# Side-chain swaps in a nanobody against a Paenibacillus OmpR/PhoB-type domain

A binder to this site must cover nonpolar side chains on helices while accommodating the charged groups beside them and the polar backbone of an adjoining loop. Burying hydrocarbon is generally favorable, whereas taking water from a polar group is costly unless a new partner replaces it. The target is an OmpR/PhoB-type domain-containing protein from Paenibacillus, and the binder is a 114-residue nanobody. All structures and effects on binding described here come from computational prediction, not from experiment.

Target sequence: MNEHKIYLRENCFIDFKKSIFMKKDLPCALTQNEIRLLELLTANSGQIVTYTALLAIFYDEIESRNLHVHMSRLRKKIEEVPRKPINLLSVRGIGYILVVQDPEIQRCAK

Starting nanobody: DVQLQESGGGLVQAGGSLRLSCAASGSINSFVLMGWWRQAPGKEREFVARIFNNGDTVLADSVKGRFTISIDSAENTLALQMNRLKPEDTAVYYCFAVKSQAYWGQGTQVTVSS

The two are predicted to dock like this:
């Protein structure tokens, strides 16, 4: 049950069971491919996921440009400001990394 | 690092069956997805099947109903059961696995005689 929801930042989470991203109180529907991309990215949170790993979600021969379109669409759904992402970051020439904002670290500075 | 090794290839008559296995050097449960691609001589690689760690599977249309993909966590292997083989299934079959990177095996030859 709890493994179906993954928070990217305060009050913003992926609900894998419902295939939505909750942006505070606003649900945004996710496609099957977007869910599978997020499953891969969240399983590797904080680590770079290479282009070839991300392209393995798709079964057709894939160009790098097609992947970037999918990532741009995903950012429009999950980021507050898609042009200035804080969760889904590009690592030029290598891949993408999903960075989770940990509210515990922000509130309890050690 | 991750190493993948295919086995189970060989020569089989049309209509026959073969079972391919893929052994991983690390825990197979650590991968988000695994699968099989194939490449016939002079052709581009062709997707065959993949399985996600939640059990969901996707098969290429050309093999649906004939091939089955599965993971055996106890044996730490990925399997491809190939039934009702046709000469057009002749290819080198490659295992692949995905975590943060994509990993490929060396391939195993499957030859289907008419």

Residues are numbered sequentially along each chain, without an antibody numbering scheme. Every swap is in the nanobody, either in its framework or in a binding loop (CDR1 to CDR3). Each mutant is compared with the baseline, the best design up to that point.

## 1. Ala102Ser

Ala102 in CDR3 rests against target Thr52. With serine in its place, predicted binding is weaker, and the swap is dropped. The mutant has no reliable pose, but a hydroxyl may be a poor match for a contact previously made by a methyl group.

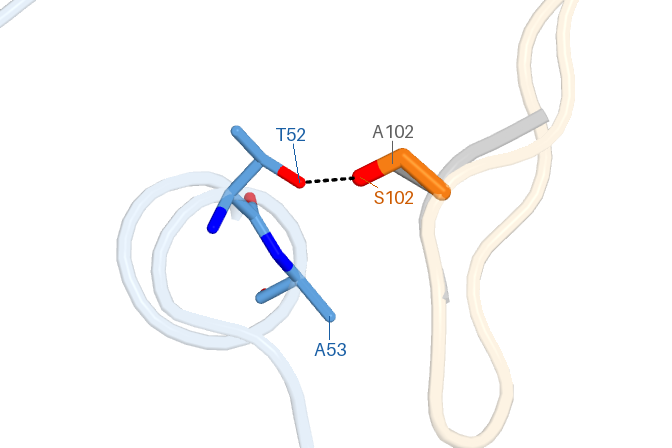
Ala102Ser is shown beside target Thr52 and Ala53, with the old side chain gray, the new one orange and target residues blue. These views use one predicted model apiece and draw its polar contacts as dashes; only those that persist from model to model count as bonds in the text.

## 2. Phe52Leu

Leucine replaces the CDR2 phenylalanine that lies against target Arg36. Predicted binding is much weaker, so Phe52 stays. No dependable complex emerges. A flat aromatic ring can pair favorably with arginine, and leucine probably cannot reproduce that interaction despite being nonpolar.

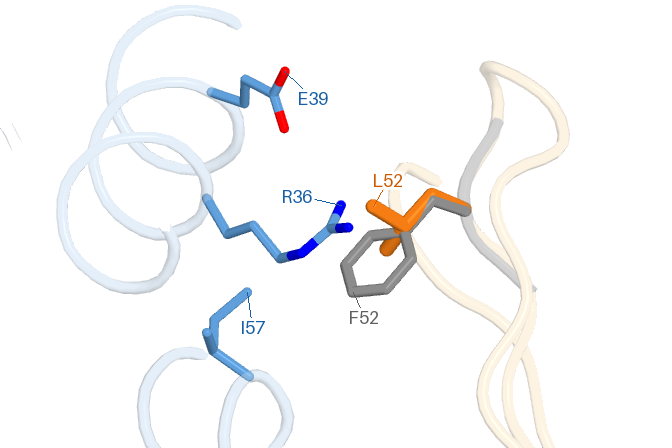
Phe52Leu is overlaid on the baseline pose, with target Arg36, Glu39 and Ile57.

## 3. Ser100Ile

Ser100 in CDR3 uses its main chain to hydrogen-bond with target Thr50, including a backbone-to-backbone bond. Isoleucine here makes predicted binding much weaker and is not kept. The mutant's placement is uncertain, though a bulky side chain could plausibly hold the two backbones apart.

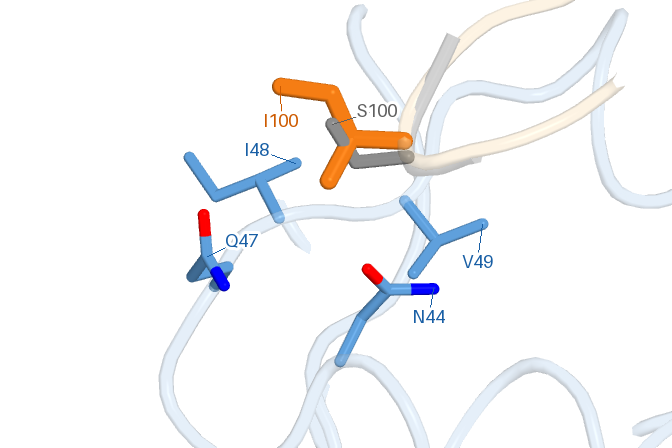
Ser100Ile appears with target Asn44, Gln47, Ile48 and Val49.

## 4. Phe52Tyr

This swap adds a hydroxyl to the ring that meets target Arg36. The result is much weaker predicted binding, and the baseline stands. Without a trustworthy pose the cause is unclear, but aromatic character alone seems insufficient. The ring tip may lack room or a partner for a polar group.

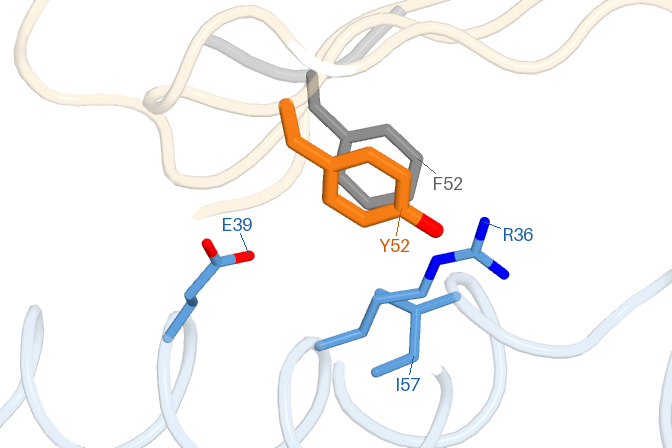
Target Arg36, Glu39 and Ile57 are drawn around Phe52Tyr.

## 5. Val98Thr

Val98 in CDR3 contacts target Leu40 and Ala53. When threonine replaces it, predicted binding is much weaker, and valine is retained. The new contacts cannot be assigned. Because the two side chains have nearly the same shape, the likely penalty is a hydroxyl pressed against a nonpolar patch.

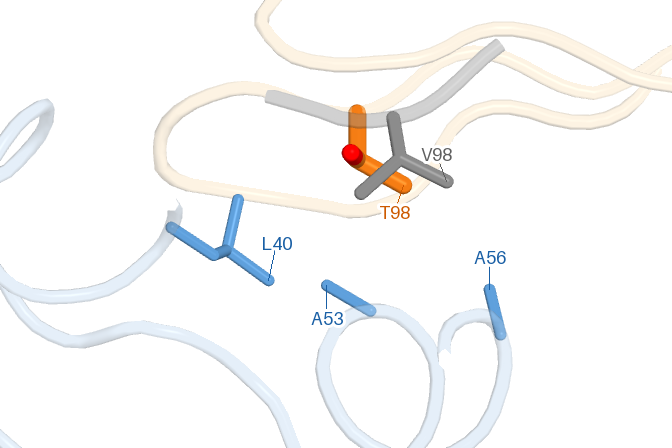
Val98Thr is shown with target Leu40, Ala53 and Ala56.

## 6. Ser100Lys

Lysine takes the place of the serine whose backbone pairs with target Thr50. Predicted binding becomes much weaker, so the swap is discarded. The complex has no well-defined arrangement. Lysine and isoleucine differ in charge and shape but both far exceed serine in size, which suggests crowding.

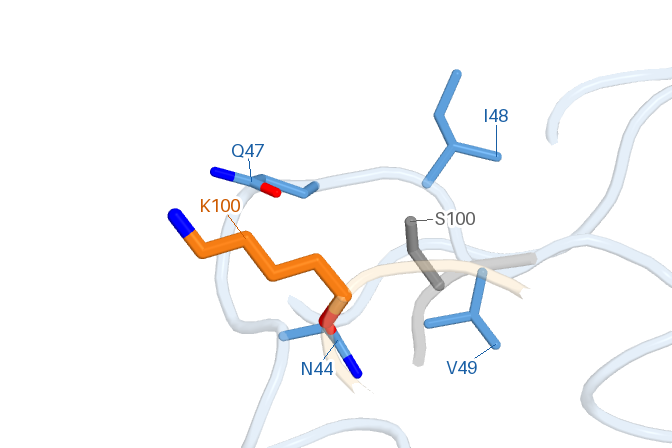
Ser100Lys is drawn near target Asn44, Gln47, Ile48 and Val49.

## 7. Phe52Val

The ring against target Arg36 gives way to a short, branched valine. This mutant has much weaker predicted binding and is set aside, with no reliable pose to inspect. Together with leucine and tyrosine, it suggests that the position needs a broad, flat side chain without a polar tip.

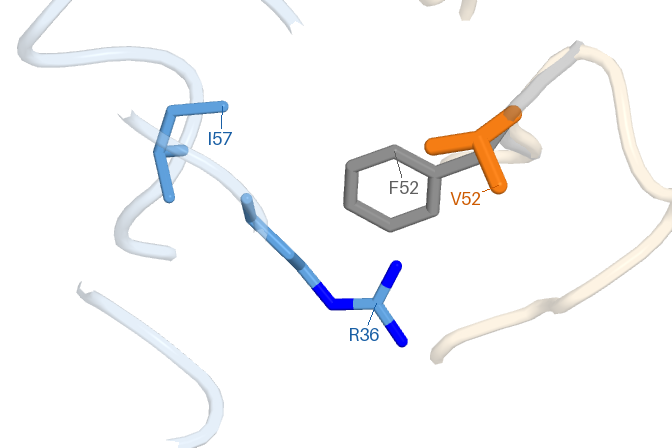
Phe52Val is superimposed on the baseline pose beside target Arg36 and Ile57.

## 8. Arg50Asn

Arg50 in CDR2 lies along target Ile57 and hydrogen-bonds to its backbone. Shortening it to asparagine leaves predicted binding much weaker, and arginine remains. The mutant's geometry is unresolved, but asparagine probably lacks the reach to cover the same surface.

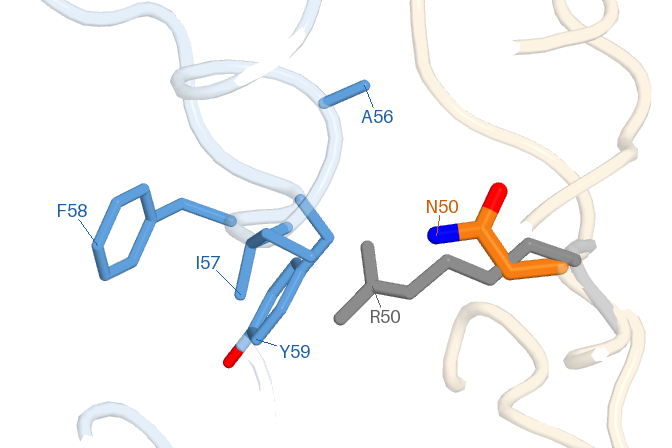
Arg50Asn is laid onto the baseline pose, with target Ala56, Ile57, Phe58 and Tyr59.

## 9. Ser100Ala

Alanine removes the hydroxyl from Ser100, the backbone partner of target Thr50. Predicted binding is essentially unchanged, and the baseline keeps serine. Ala100 preserves the bonds to Thr50, touches target Asn44 and makes a main-chain hydrogen bond to it, while binder Lys99 loses its own bond to Asn44. The hydroxyl thus appears dispensable, as expected for a contact made through the backbone.

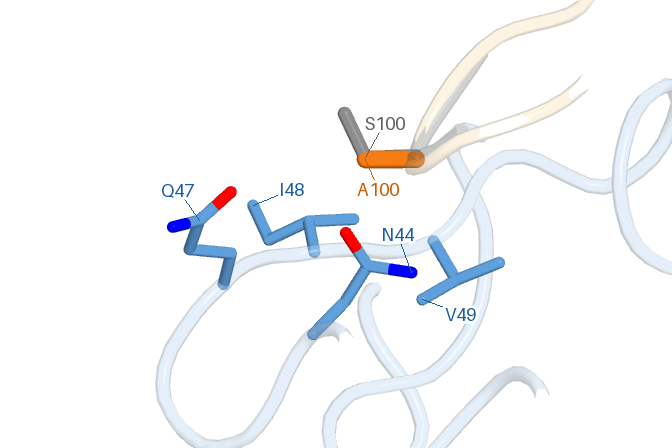
Target Asn44, Gln47, Ile48 and Val49 accompany Ser100Ala.

## 10. Gln101Glu

Gln101 in CDR3 only grazes target Thr50 and Ala53. Glutamate, similar in shape but negatively charged, gives weaker predicted binding and is not adopted. No secure pose is available, although the cost may come from partly shielding a charge from water without a compensating partner.

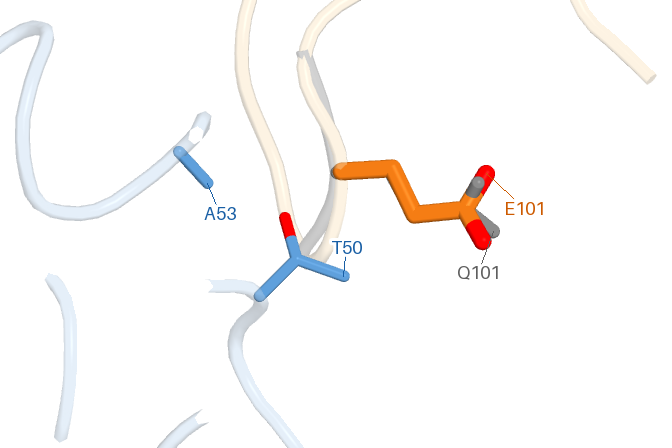
Gln101Glu is shown next to target Thr50 and Ala53.

## 11. Gln101Asn

The same glutamine, in marginal contact with target Thr50 and Ala53, is shortened by one carbon. Predicted binding stays about level, so Gln101 remains. Asn101 sits against target Thr50 and hydrogen-bonds to both it and target Thr52. These added contacts bring no evident benefit, perhaps because they merely replace bonds to water.

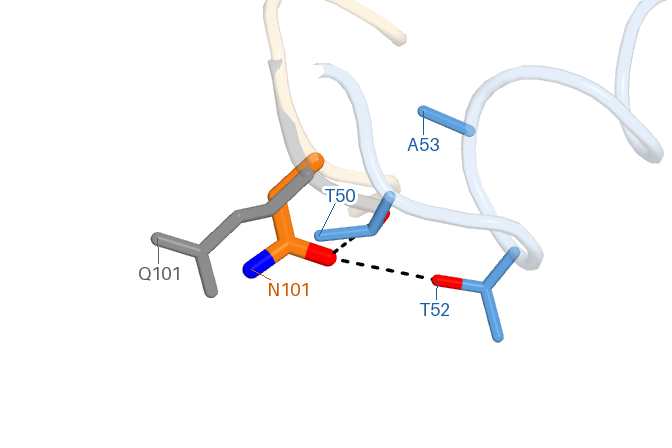
Gln101Asn appears with target Thr50, Thr52 and Ala53.

## 12. Leu33Ile

Leu33 in CDR1, which brushes target Ala56 and Ile57, is exchanged for its isomer. There is little change in predicted binding, and leucine stays. Ile33 makes only a glancing contact with target Ile57, so the position of the branch probably matters little in such loose packing.

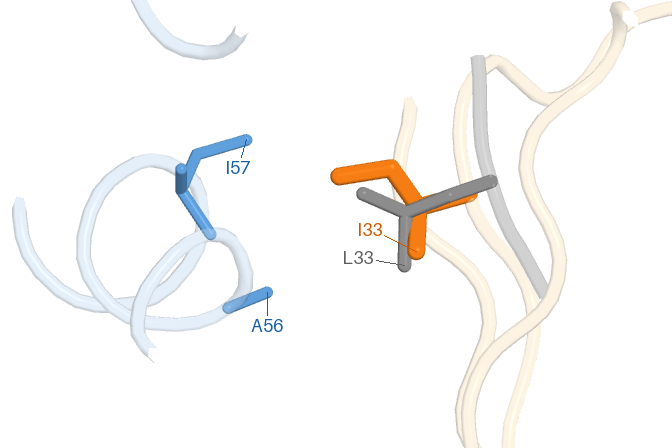
Leu33Ile is drawn beside target Ala56 and Ile57.

## 13. Val32Tyr

Val32 in CDR1 touches target Leu40 and is replaced by the larger tyrosine. Predicted binding is much stronger, and this mutant becomes the baseline.

Tyr32 spreads across target Arg36, Glu39, Leu40 and Ile57, and hydrogen-bonds to Glu39 and the backbone of Arg36. Binder Leu33 now settles against target Ala56 and Ile57, while binder Lys99 loses its backbone bond to target Asn44. Tyrosine likely suits this mixed surface because its ring covers area that valine cannot reach while its hydroxyl finds polar partners.

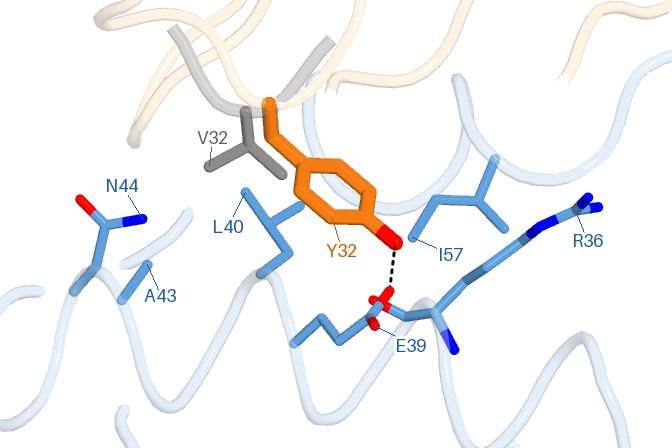
Val32Tyr is shown among target Arg36, Glu39, Leu40, Ala43, Asn44 and Ile57.

## 14. Val58Lys

In the Tyr32 baseline, lysine replaces the CDR2 valine that leans on target Tyr59. The swap yields stronger predicted binding and is carried forward. Lys58 has no persistent target partner in this model, so direct contacts do not explain the gain. Longer-range attraction to target Asp60 is one possibility.

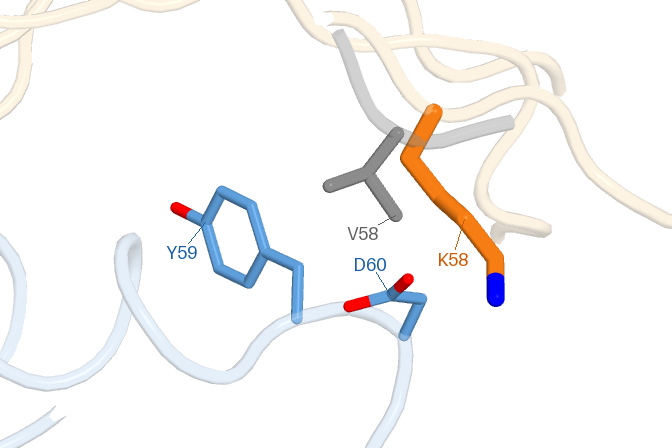
Val58Lys appears alongside target Tyr59 and Asp60.

## 15. Lys58Glu

Glutamate reverses the charge of Lys58, which has no fixed contact with the target. Predicted binding is weaker, and lysine is kept.

Glu58 forms a salt bridge with target Arg36, and binder Arg50 regains a bond to the backbone of target Ile57. However, binder Asp56 loses its own bridge to Arg36, and binder Leu33 loses its packing against target Ala56 and Ile57. The new acid seems to compete for an arginine that already has a partner, and it may also be repelled by target Asp60.

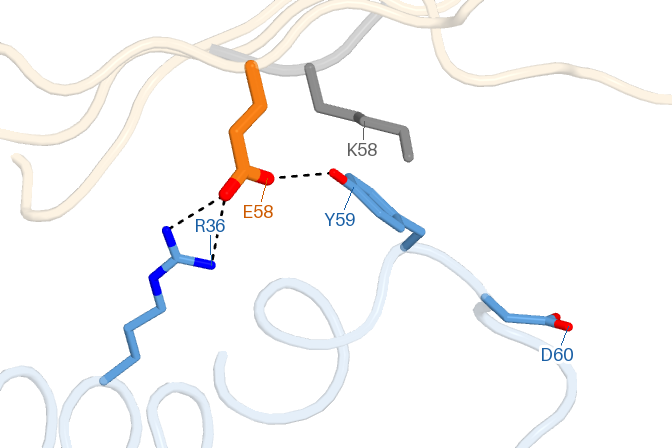
Lys58Glu is drawn with target Arg36, Tyr59 and Asp60.

## 16. Ala102Val

Valine adds two methyl groups to the CDR3 alanine that meets target Thr52. Stronger predicted binding follows, and Val102 joins Tyr32 and Lys58 in the baseline. It keeps the Thr52 contact and also reaches target Ala53. Given the earlier result with serine, this position appears to reward nonpolar surface.

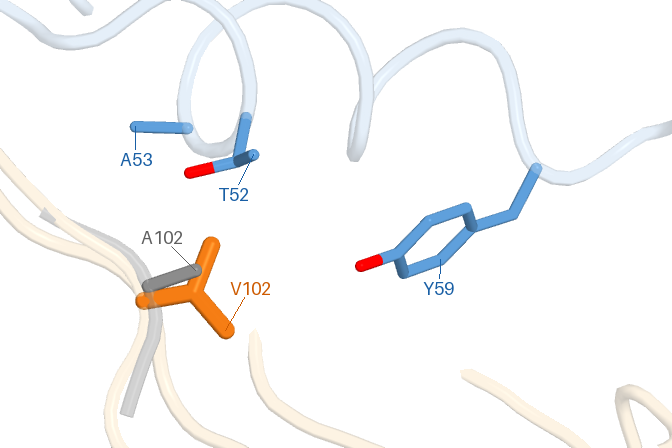
Ala102Val is shown with target Thr52, Ala53 and Tyr59.

## 17. Leu33Ile

In the current baseline, binder Leu33 rests on target Ala56. Isoleucine again leaves predicted binding about the same and is not retained. Ile33 contacts target Ala56 and Ile57, and binder Arg50 gains hydrogen bonds to the backbones of target Ile57 and Tyr59. The extra contacts do not translate into an advantage, and the two isomers seem interchangeable in both settings.

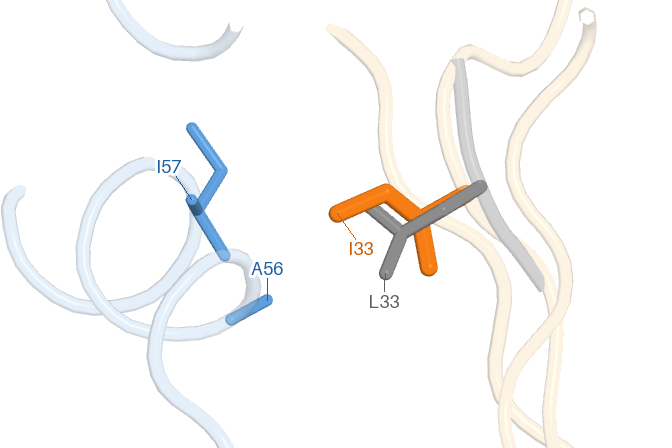
Target Ala56 and Ile57 are drawn next to Leu33Ile.

## 18. Ser100Thr

Threonine adds a methyl group to Ser100, whose main chain still bonds to target Thr50. Predicted binding is comparable, so serine stays. Thr100 keeps those bonds and touches target Asn44 and Gln47, while binder Val98 loses contact with target Leu40, changes that may offset each other. Threonine branches as isoleucine does, so size seems a likelier limit than branching, although the two are tested on different baselines.

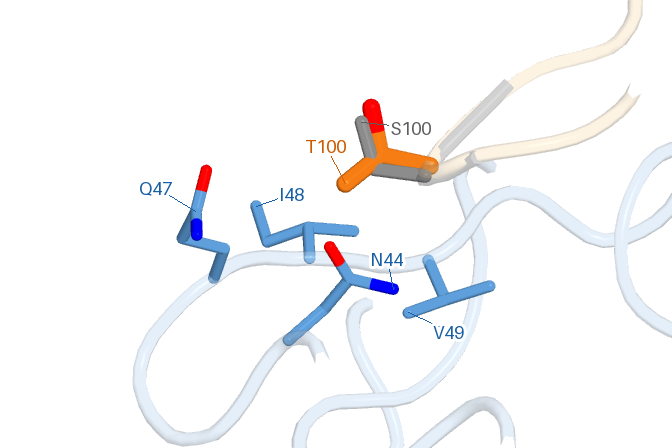
Ser100Thr appears beside target Asn44, Gln47, Ile48 and Val49.

## The resulting design

The best design is Val32Tyr/Val58Lys/Ala102Val. Its predicted binding is much stronger than that of the starting nanobody, and its interface is modelled with confidence.

Final sequence: DVQLQESGGGLVQAGGSLRLSCAASGSINSFYLMGWWRQAPGKEREFVARIFNNGDTKLADSVKGRFTISIDSAENTLALQMNRLKPEDTAVYYCFAVKSQVYWGQGTQVTVSS

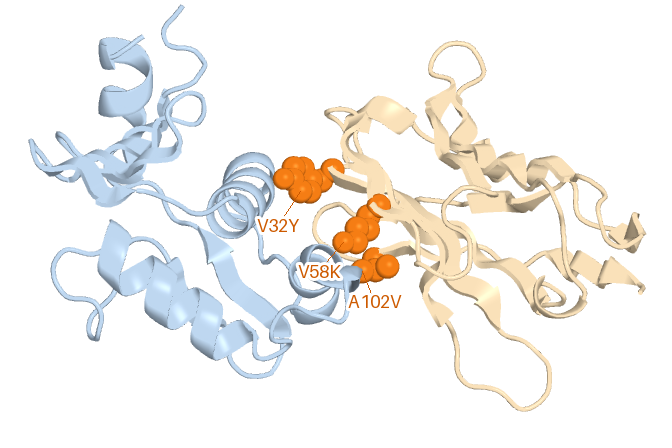
The whole final complex is shown with the target pale blue, the binder pale orange and the side chains of Val32Tyr/Val58Lys/Ala102Val as orange spheres.

## What the target asks of a binder

The predictions favor nonpolar coverage of the target helices, with polar groups placed where partners are available. Tyrosine at binder position 32 gives the largest gain, covering target Leu40 and Ile57 while bonding to Glu39 and the Arg36 backbone. Valines at binder positions 98 and 102 together cover target Leu40, Thr52 and Ala53, and either leucine or isoleucine serves at position 33. Binder Trp37, Phe47 and Phe96 gather around target Tyr59 in the final model, although no swap tests them.

Near target Arg36, the favored arrangement has phenylalanine at binder position 52 and a salt bridge from binder Asp56. Lysine is preferred at position 58 and lies against target Asp60 in the final model. Arginine is favored over asparagine at position 50 in the starting design, but its role is uncertain: its hydrogen bond comes and goes, and it ends up near the like charge of target Arg36.

At the target loop, the predictions favor a small residue at binder position 100 (serine, alanine or threonine) whose backbone pairs with target Thr50, followed by a neutral amide at 101. They disfavor isoleucine or lysine at 100, small hydroxyl-bearing residues at 98 and 102, glutamate at 58 or 101, and leucine, valine or tyrosine in place of Phe52.